Interviewer: We start with a nanobody and its target, a bacterial four-helix bundle protein.

The target sequence is MLEVVEDRKALSFEDLEVWQKSFAASIVVHKQSLLFPKMEQYALADQIRRASKSICANIAEGFVKQRMSRAEFKRFLSMALGSANEMLVWLKYCLELKYIDDDLCQSLASEYSSICKMLNVLHTKA

The starting nanobody is EVQLVESGGGLVQAGGSLRLSCVASGIFRRTSIYAWYRQPPGNERDWVATIGAGRTDYADSVKGRFTVSRDNAKNTLYLQMNSLEPEDTATYYCWDLNKSIWGQGTLVTVSS

The two are predicted to dock like this:
């Protein structure tokens, strides 16, 4: 007996746990960055907003590109991993400059470290 | 540890049908996302179909002929393959994208 699942347009990258985690973290980063000094709004705050969102964008693009090749999927995962590591650097600046407190920095650093590990495993296994 | 085991492959004449199964050894979640890939002899693995939370997508080469489905109660993913052609000959793999786990594969041979 055939099992039928409702067919829709295209699958959403939102089913990927690593995307969900990256998106949630990027929202926290965005909201926190708005509290940074005005001079930083075009500097560090801008950088962490862009880096955190680039993770999400690259995961999504890689997911779509798997239709074309596994190599393309892995390439975009590598770019997402690069942005995730970048966030770990920016969080050190945010803490040192007192733009975020120690508890928030530890929480976000833990999230981005987990994202790095998830991206690396997915990249390696894909 | 989660494992995926494919079955249902075999030899079939062109125009025929086969139904592949992929059994997961862990909790089969509705929010998990699975894909079918295939590896023709001497070639790389190619994407065939993806199934997530009530959504599916298919490679153009199989659209209309293949249907992916799942039975959450049995932790089983299915690939119904109809109107098979010799170019569908490949080892078929299922993949749990969230756990990054591949199955061992099941061979499908379509003779002309």
């Amino acid at each position: 007996m055939l099992e039928v699942v409702e067919d829709r347009k295209a699958l959403s990258f939102e089913d990927l746990e690593v995307w969900q985690k990256s998106f949630a973290a990027s929202i926290v980063v965005h909201k926190q960055s708005l509290l940074f000094p005005k001079m930083e709004q075009y500097a560090l705050a801008d950088q962490i907003r862009r880096a955190s969102k680039s993770i999400c964008a690259n995961i999504a693009e890689g997911f779509v590109k798997q239709r074309m090749s596994r190599a393309e999927f892995k390439r975009f995962l590598s770019m997402a991993l690069g942005s995730a590591n970048e966030m770990l650097v920016w969080l050190k600046y945010c803490l040192e400059l007192k733009y975020i407190d120690d508890d928030l920095c530890q929480s976000l650093a833990s999230e981005y470290s987990s994202i790095c590990k998830m991206l690396n495993v997915l990249h390696t296994k894909a | 540890e989660v494992q995926l085991v494919e079955s249902g492959g075999g030899l079939v004449q062109a125009g025929g049908s086969l139904r592949l199964s992929c059994v997961a050894s862990g909790i089969f979640r509705r929010t998990s996302i699975y894909a079918w890939y295939r590896q023709p002899p001497g070639n790389e693995r190619d994407w065939v179909a993806t199934i997530g939370a009530g959504r599916t997508d298919y490679a153009d080469s199989v659209k209309g002929r293949f249907t992916v489905s799942r039975d959450n109660a049995k932790n089983t993913l299915y690939l119904q393959m109809n109107s098979l052609e010799p170019e569908d000959t490949a080892t078929y793999y299922c993949w749990d994208l969230n756990k990054s786990i591949w199955g061992q594969g099941t061979l499908v041979t379509v003779s002309s």

How does it sit?

Designer: Every structure and binding effect here is a prediction and may be mistaken. Numbering runs sequentially along each chain, not by an antibody scheme. The nanobody's CDR3 lies against the target's Leu16, Phe63, Phe73 and C-terminal end. Its CDR1 and CDR2 reach target Asp15, while framework residues Tyr37, Arg45 and Trp47 meet the helix carrying Gln66, Arg67 and Arg70.

Interviewer: What does Asp57→Gly do in the binder's CDR2?

Designer: Asp57 forms a salt bridge with target Arg67. The mutation is predicted to weaken binding sharply, and no reliable pose emerges. Losing that charge pair probably removes an anchor. The starting design remains the parent, the best so far, on which variants are built.

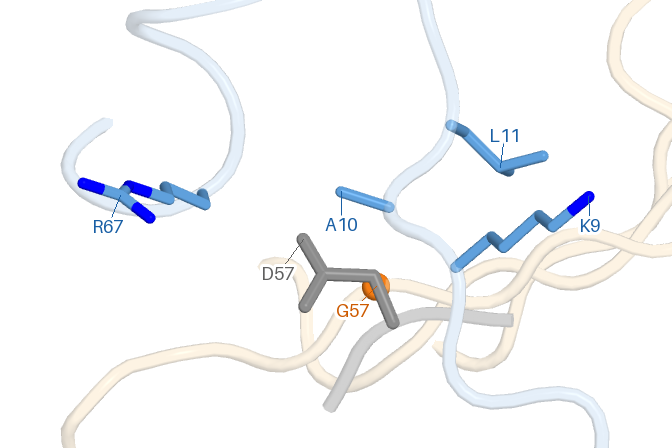
Asp57→Gly near target Leu11 and Arg67, with the old side chain gray, the new one orange and target residues blue. Here and below, any dashes link polar atoms that lie close in one sampled model; the text follows the consensus of the predictions, so the two can differ.

Interviewer: What about Phe28→Ile + Ile33→Val + Thr56→Ala + Leu97→Phe?

Designer: Binder Phe28 and Thr56 have no lasting contacts. Ile33 rests on target Asp15 and Phe63, and Leu97 on Leu16 and Phe63. Predicted affinity is higher, so this becomes the parent. Ile28 stays uninvolved, Val33 keeps the same partners, and Ala56 grazes target Asp7 and Leu11. Phe97 adds target Gln66 and Phe73, while binder Trp95 trades Phe73 for Lys125. The ring may fill that site better, but this variant cannot apportion credit.

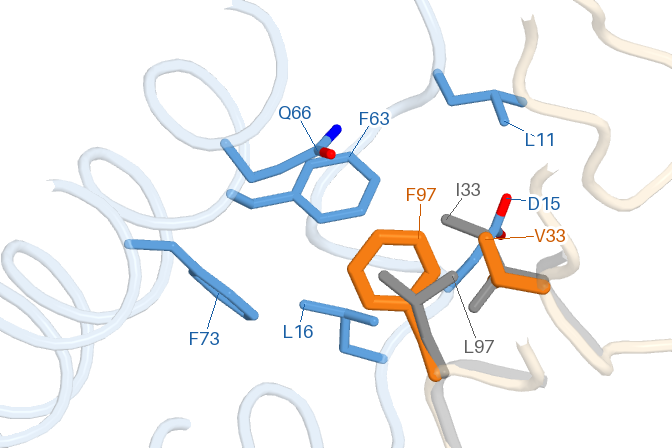
Leu97→Phe and Ile33→Val with target Asp15, Leu16, Phe63, Gln66 and Phe73.

Interviewer: And Asp57→Gly on this parent?

Designer: Asp57 still pairs with target Arg67. The change is predicted to destabilize the complex and is dropped. Gly57 only brushes target Leu11. Binder Arg55 gains a salt bridge to target Asp15, but apparently that cannot make up for the lost pair.

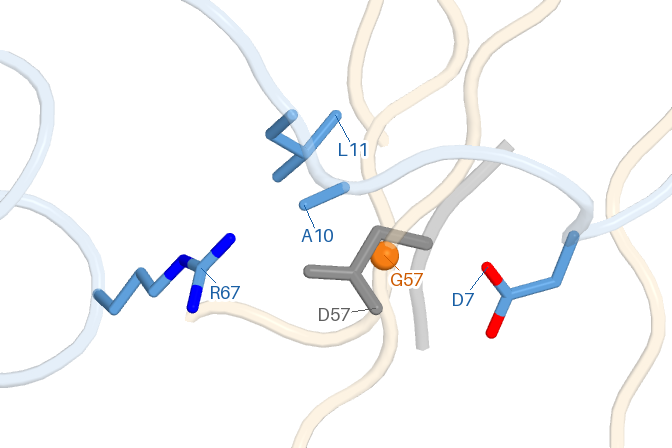
Asp57→Gly beside target Leu11 and Arg67.

Interviewer: How does Ser100→Ala fare in CDR3?

Designer: Ser100 lies against target Val121, Leu122 and Lys125. Alanine is predicted to boost binding and joins the parent. It keeps all three partners, and binder Arg29 gains a salt bridge to target Glu17. A methyl group probably suits this greasy patch better than a hydroxyl.

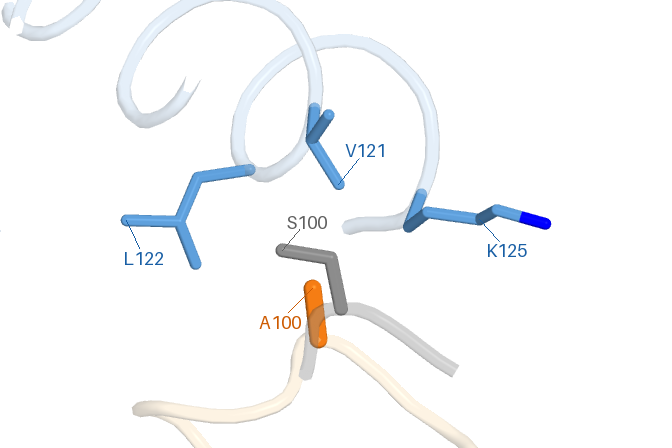
Ser100→Ala against target Val121, Leu122 and Lys125.

Interviewer: Take Arg55→Ile + Trp95→Tyr + Phe97→Leu + Asn98→Met.

Designer: Binder Arg55 skims target Glu6 and Ser12. Trp95 covers Leu122, Lys125 and Ala126, Phe97 occupies its site by Phe63, and Asn98 hydrogen-bonds to the backbone of Asp15 and Glu17. Predicted affinity is far lower, with no dependable pose, so the parent stays. Shrinking two aromatics and removing a polar amide could each hurt, but their effects are inseparable here.

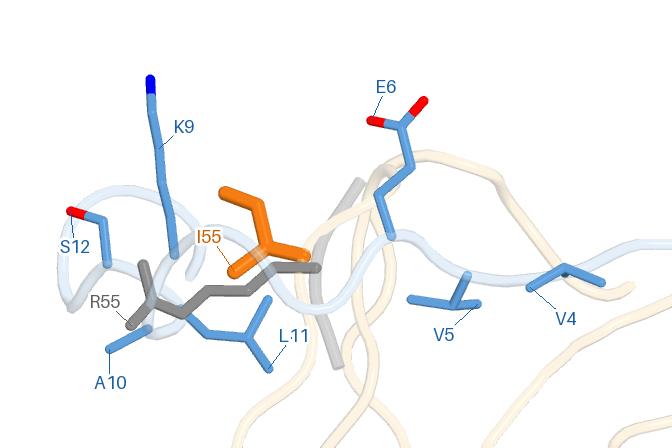
Arg55→Ile beside the target's N-terminal loop, including Glu6 and Ser12.

Interviewer: What happens with Ala100→Leu?

Designer: Ala100 nestles against target Val121, Leu122 and Lys125. Leucine is predicted to destabilize the complex severely, leaving its placement uncertain. Since serine and alanine both fit, space is the likely limit. Alanine stays.

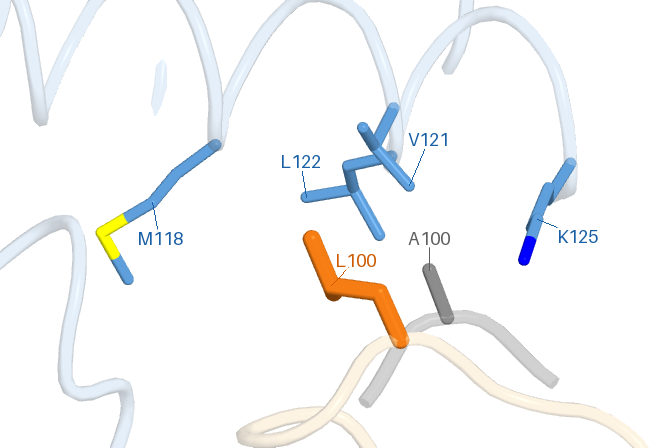
Ala100→Leu among target Met118, Val121, Leu122 and Lys125.

Interviewer: And Thr31→Ala + Arg55→Glu + Phe97→Leu + Ala100→Ser?

Designer: Binder Thr31 grazes target Asp15, and Arg55 grazes Glu6 and Ser12, while Phe97 and Ala100 sit in their hydrophobic sites. The set is predicted to diminish binding greatly and is discarded. The pose shifts, Ala31 has no stable contact, and Glu55 meets target Ala10. Leu97 loses target Gln66 and Phe73, and Ser100 loses Leu122. Thinner packing and an added negative charge near an acidic loop may both contribute.

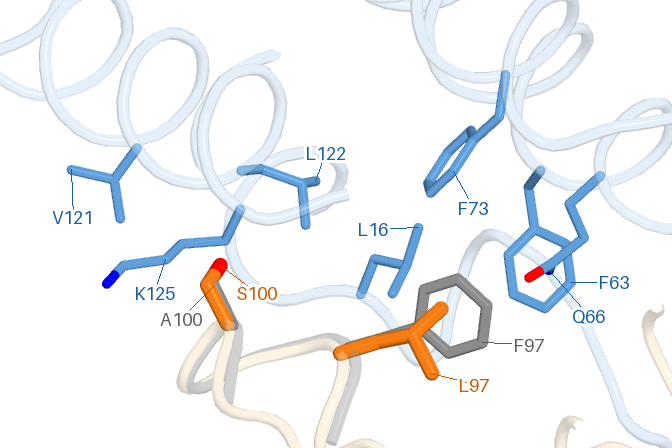
Phe97→Leu and Ala100→Ser with target Phe63, Phe73, Val121 and Leu122.

Interviewer: What does Gly52→Gln do in CDR2?

Designer: Gly52 makes only glancing contact with target Asp15. Glutamine is predicted to strengthen binding and is carried forward. It packs against target Leu11 and Ser12 and hydrogen-bonds to Asp15 and the Ser12 backbone. Binder Ala53 loses its bond to Asp15, but Gly54, Arg55 and Ala56 gain bonds to target Glu6, Ala10 and Lys9, respectively. The amide seems to fill a polar gap and help settle the target's N-terminal loop against CDR2.

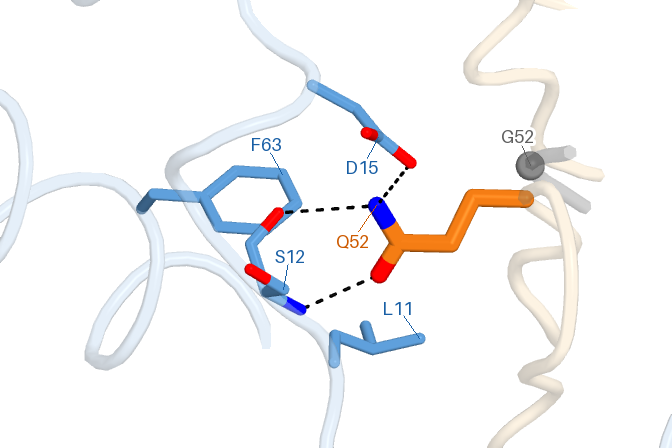
Gly52→Gln with target Leu11, Ser12 and Asp15.

Interviewer: What about Phe97→Leu alone?

Designer: Phe97 touches target Leu16, Phe63, Gln66 and Phe73. Predicted affinity is lower with leucine, so phenylalanine stays. Leu97 gives up Gln66 and picks up Leu122, and some binder contacts with target Glu6 disappear. This isolates the ring's advantage, which probably comes from fuller packing between the target's two phenylalanines.

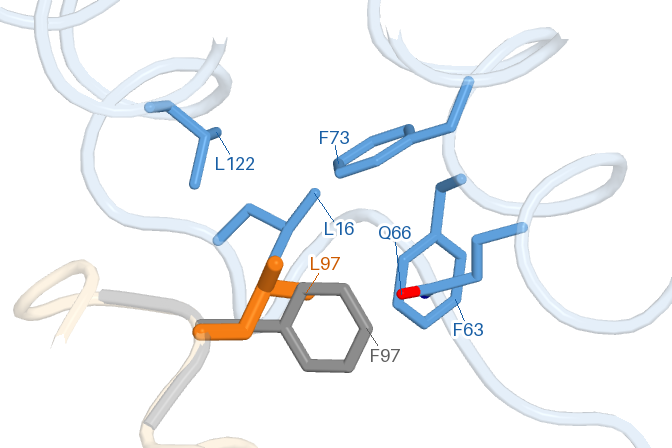
Phe97→Leu among target Leu16, Phe63, Gln66, Phe73 and Leu122.

Interviewer: And Arg29→Lys in CDR1?

Designer: In this parent, Arg29 only brushes target Glu17. Predicted binding is essentially unchanged, and arginine is kept. Lys29 finds no regular partner, which suggests that the original contact matters little.

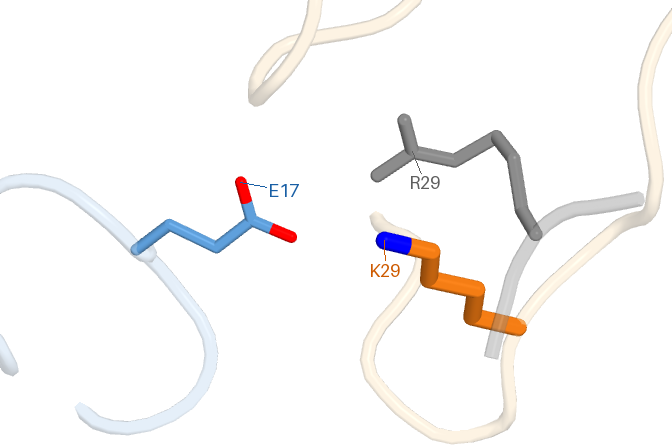
Arg29→Lys near target Glu17.

Interviewer: How does Gln52→Leu compare?

Designer: Gln52 rests on target Leu11 and Ser12 and hydrogen-bonds to Ser12 and Asp15. Leucine is predicted to weaken binding greatly and is rejected. It retains only packing on Ser12, and binder Ile51 and Gly54 lose hold of target Glu6. Leucine has similar bulk but no hydrogen-bonding side chain, so filling the space appears insufficient.

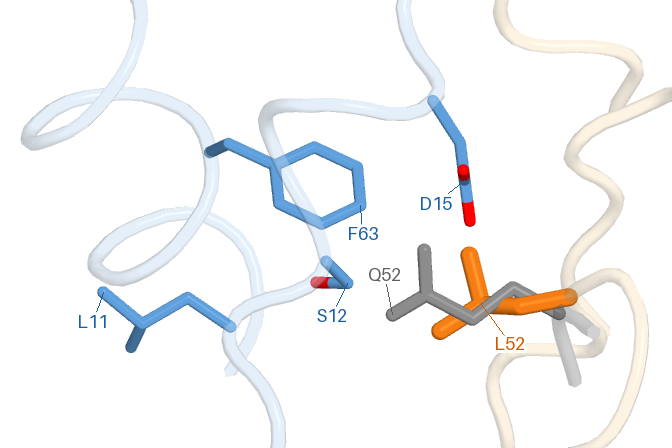
Gln52→Leu with target Leu11, Ser12 and Asp15.

Interviewer: Next door, what about Ala53→Ile?

Designer: Ala53 lightly touches target Glu6 and Asp15. The swap is predicted to leave binding about the same, so the parent stands. Ile53 makes the same faint contacts, and its extra bulk presumably finds little to pack against.

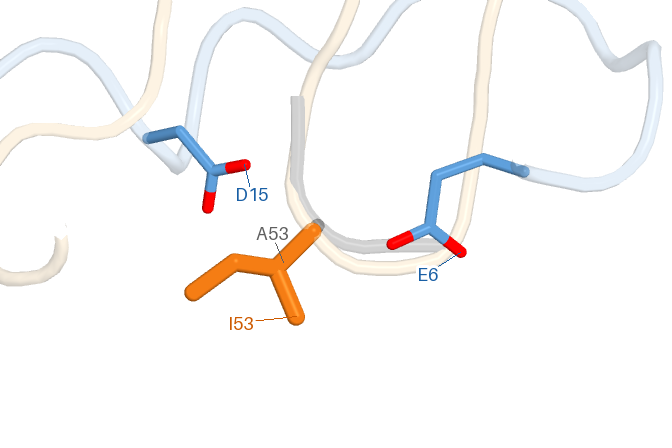
Ala53→Ile near target Glu6 and Asp15.

Interviewer: Consider Ile51→Tyr + Ala53→Phe + Arg55→Val + Asp57→Lys.

Designer: Binder Ile51 rests on target Glu6, and Ala53 skims Glu6 and Asp15. Arg55 lies along Lys9, Leu11 and Ser12 and bonds to the Ala10 backbone. Asp57 touches Leu11 and pairs with Arg67. Together the mutations are predicted to destabilize the complex strongly, and none is kept. Tyr51 moves to target Val5, Phe53 packs on Asp15, and Val55 loses the backbone bond. Lys57 puts a positive charge beside target Arg67. That repulsion is a plausible cause, though it is not isolated.

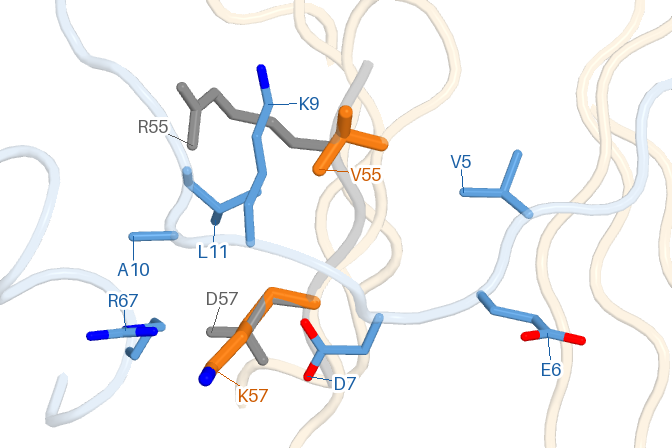
Arg55→Val and Asp57→Lys with target Lys9, Ala10, Leu11 and Arg67.

Interviewer: What does Phe97→Ala do?

Designer: Phe97 spans target Leu16, Phe63, Gln66 and Phe73. Predicted affinity is much lower, and no trustworthy pose remains. Alanine probably leaves a cavity that leucine at least partly fills. The parent keeps its ring.

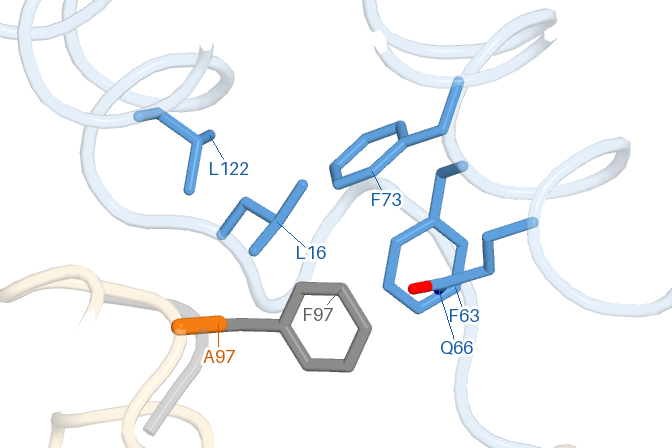
Phe97→Ala among target Leu16, Phe63, Gln66 and Phe73.

Interviewer: And Thr31→Tyr in CDR1?

Designer: Thr31 just reaches target Asp15. Tyrosine makes no clear difference to predicted binding and is not adopted. It also only grazes Asp15, so this position probably lies at the rim of the interface.

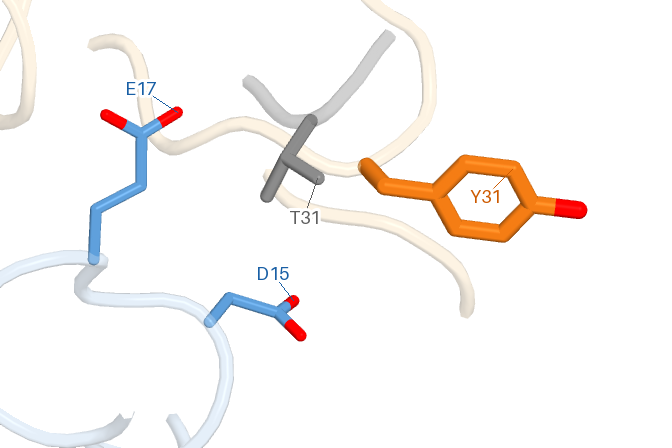
Thr31→Tyr near target Asp15 and Glu17.

Interviewer: What about Ala56→Gln in CDR2?

Designer: The backbone of Ala56 hydrogen-bonds to the backbone of target Asp7 and Lys9. Glutamine is predicted to diminish binding, so alanine stays. Gln56 instead packs on target Val5 and bonds to its backbone, while binder contacts with Glu3 and Glu6 are lost. The longer side chain may push the loop out of its close backbone pairing.

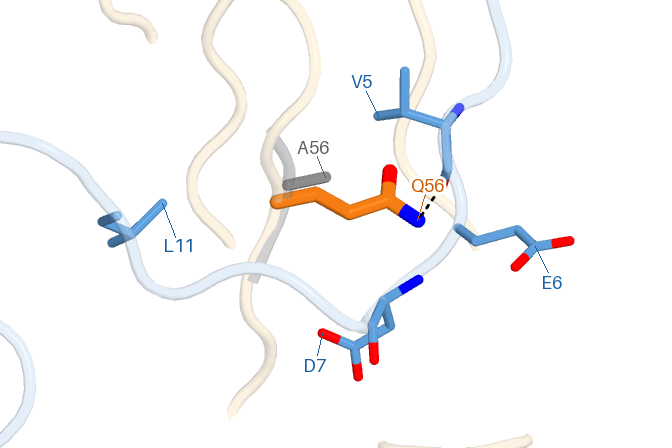
Ala56→Gln beside target Val5, Glu6 and Asp7.

Interviewer: Which design comes out best overall?

Designer: The one carrying Phe28→Ile + Ile33→Val + Gly52→Gln + Thr56→Ala + Leu97→Phe + Ser100→Ala. Its predicted affinity is far higher than the starting design's, and its interface is modelled with confidence.

Its sequence is EVQLVESGGGLVQAGGSLRLSCVASGIIRRTSVYAWYRQPPGNERDWVATIQAGRADYADSVKGRFTVSRDNAKNTLYLQMNSLEPEDTATYYCWDFNKAIWGQGTLVTVSS

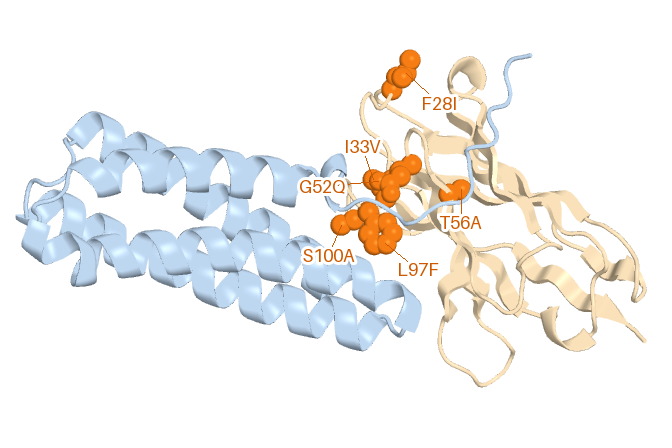
The final complex, with the target pale blue, the binder pale orange and side chains that differ from the start as orange spheres.

Interviewer: So what does this target want from a binder?

Designer: The predictions favor an aromatic ring at binder position 97, against target Leu16, Phe63 and Phe73, and a small nonpolar residue at 100, against Val121 and Leu122. In CDR2 they favor glutamine at 52 to bond with target Ser12 and Asp15, an acid at 57 facing Arg67, and a compact residue at 56, where the backbones pair. Binder Trp95, Asn98 and Arg55 also make substantial contacts, though none is changed alone. Positions 29, 31 and 53 tolerate the substitutions tried, without predicted gain. The predictions argue against shrinking 97, crowding 100 or 56, putting a hydrophobic side chain at 52, and removing the negative charge at 57.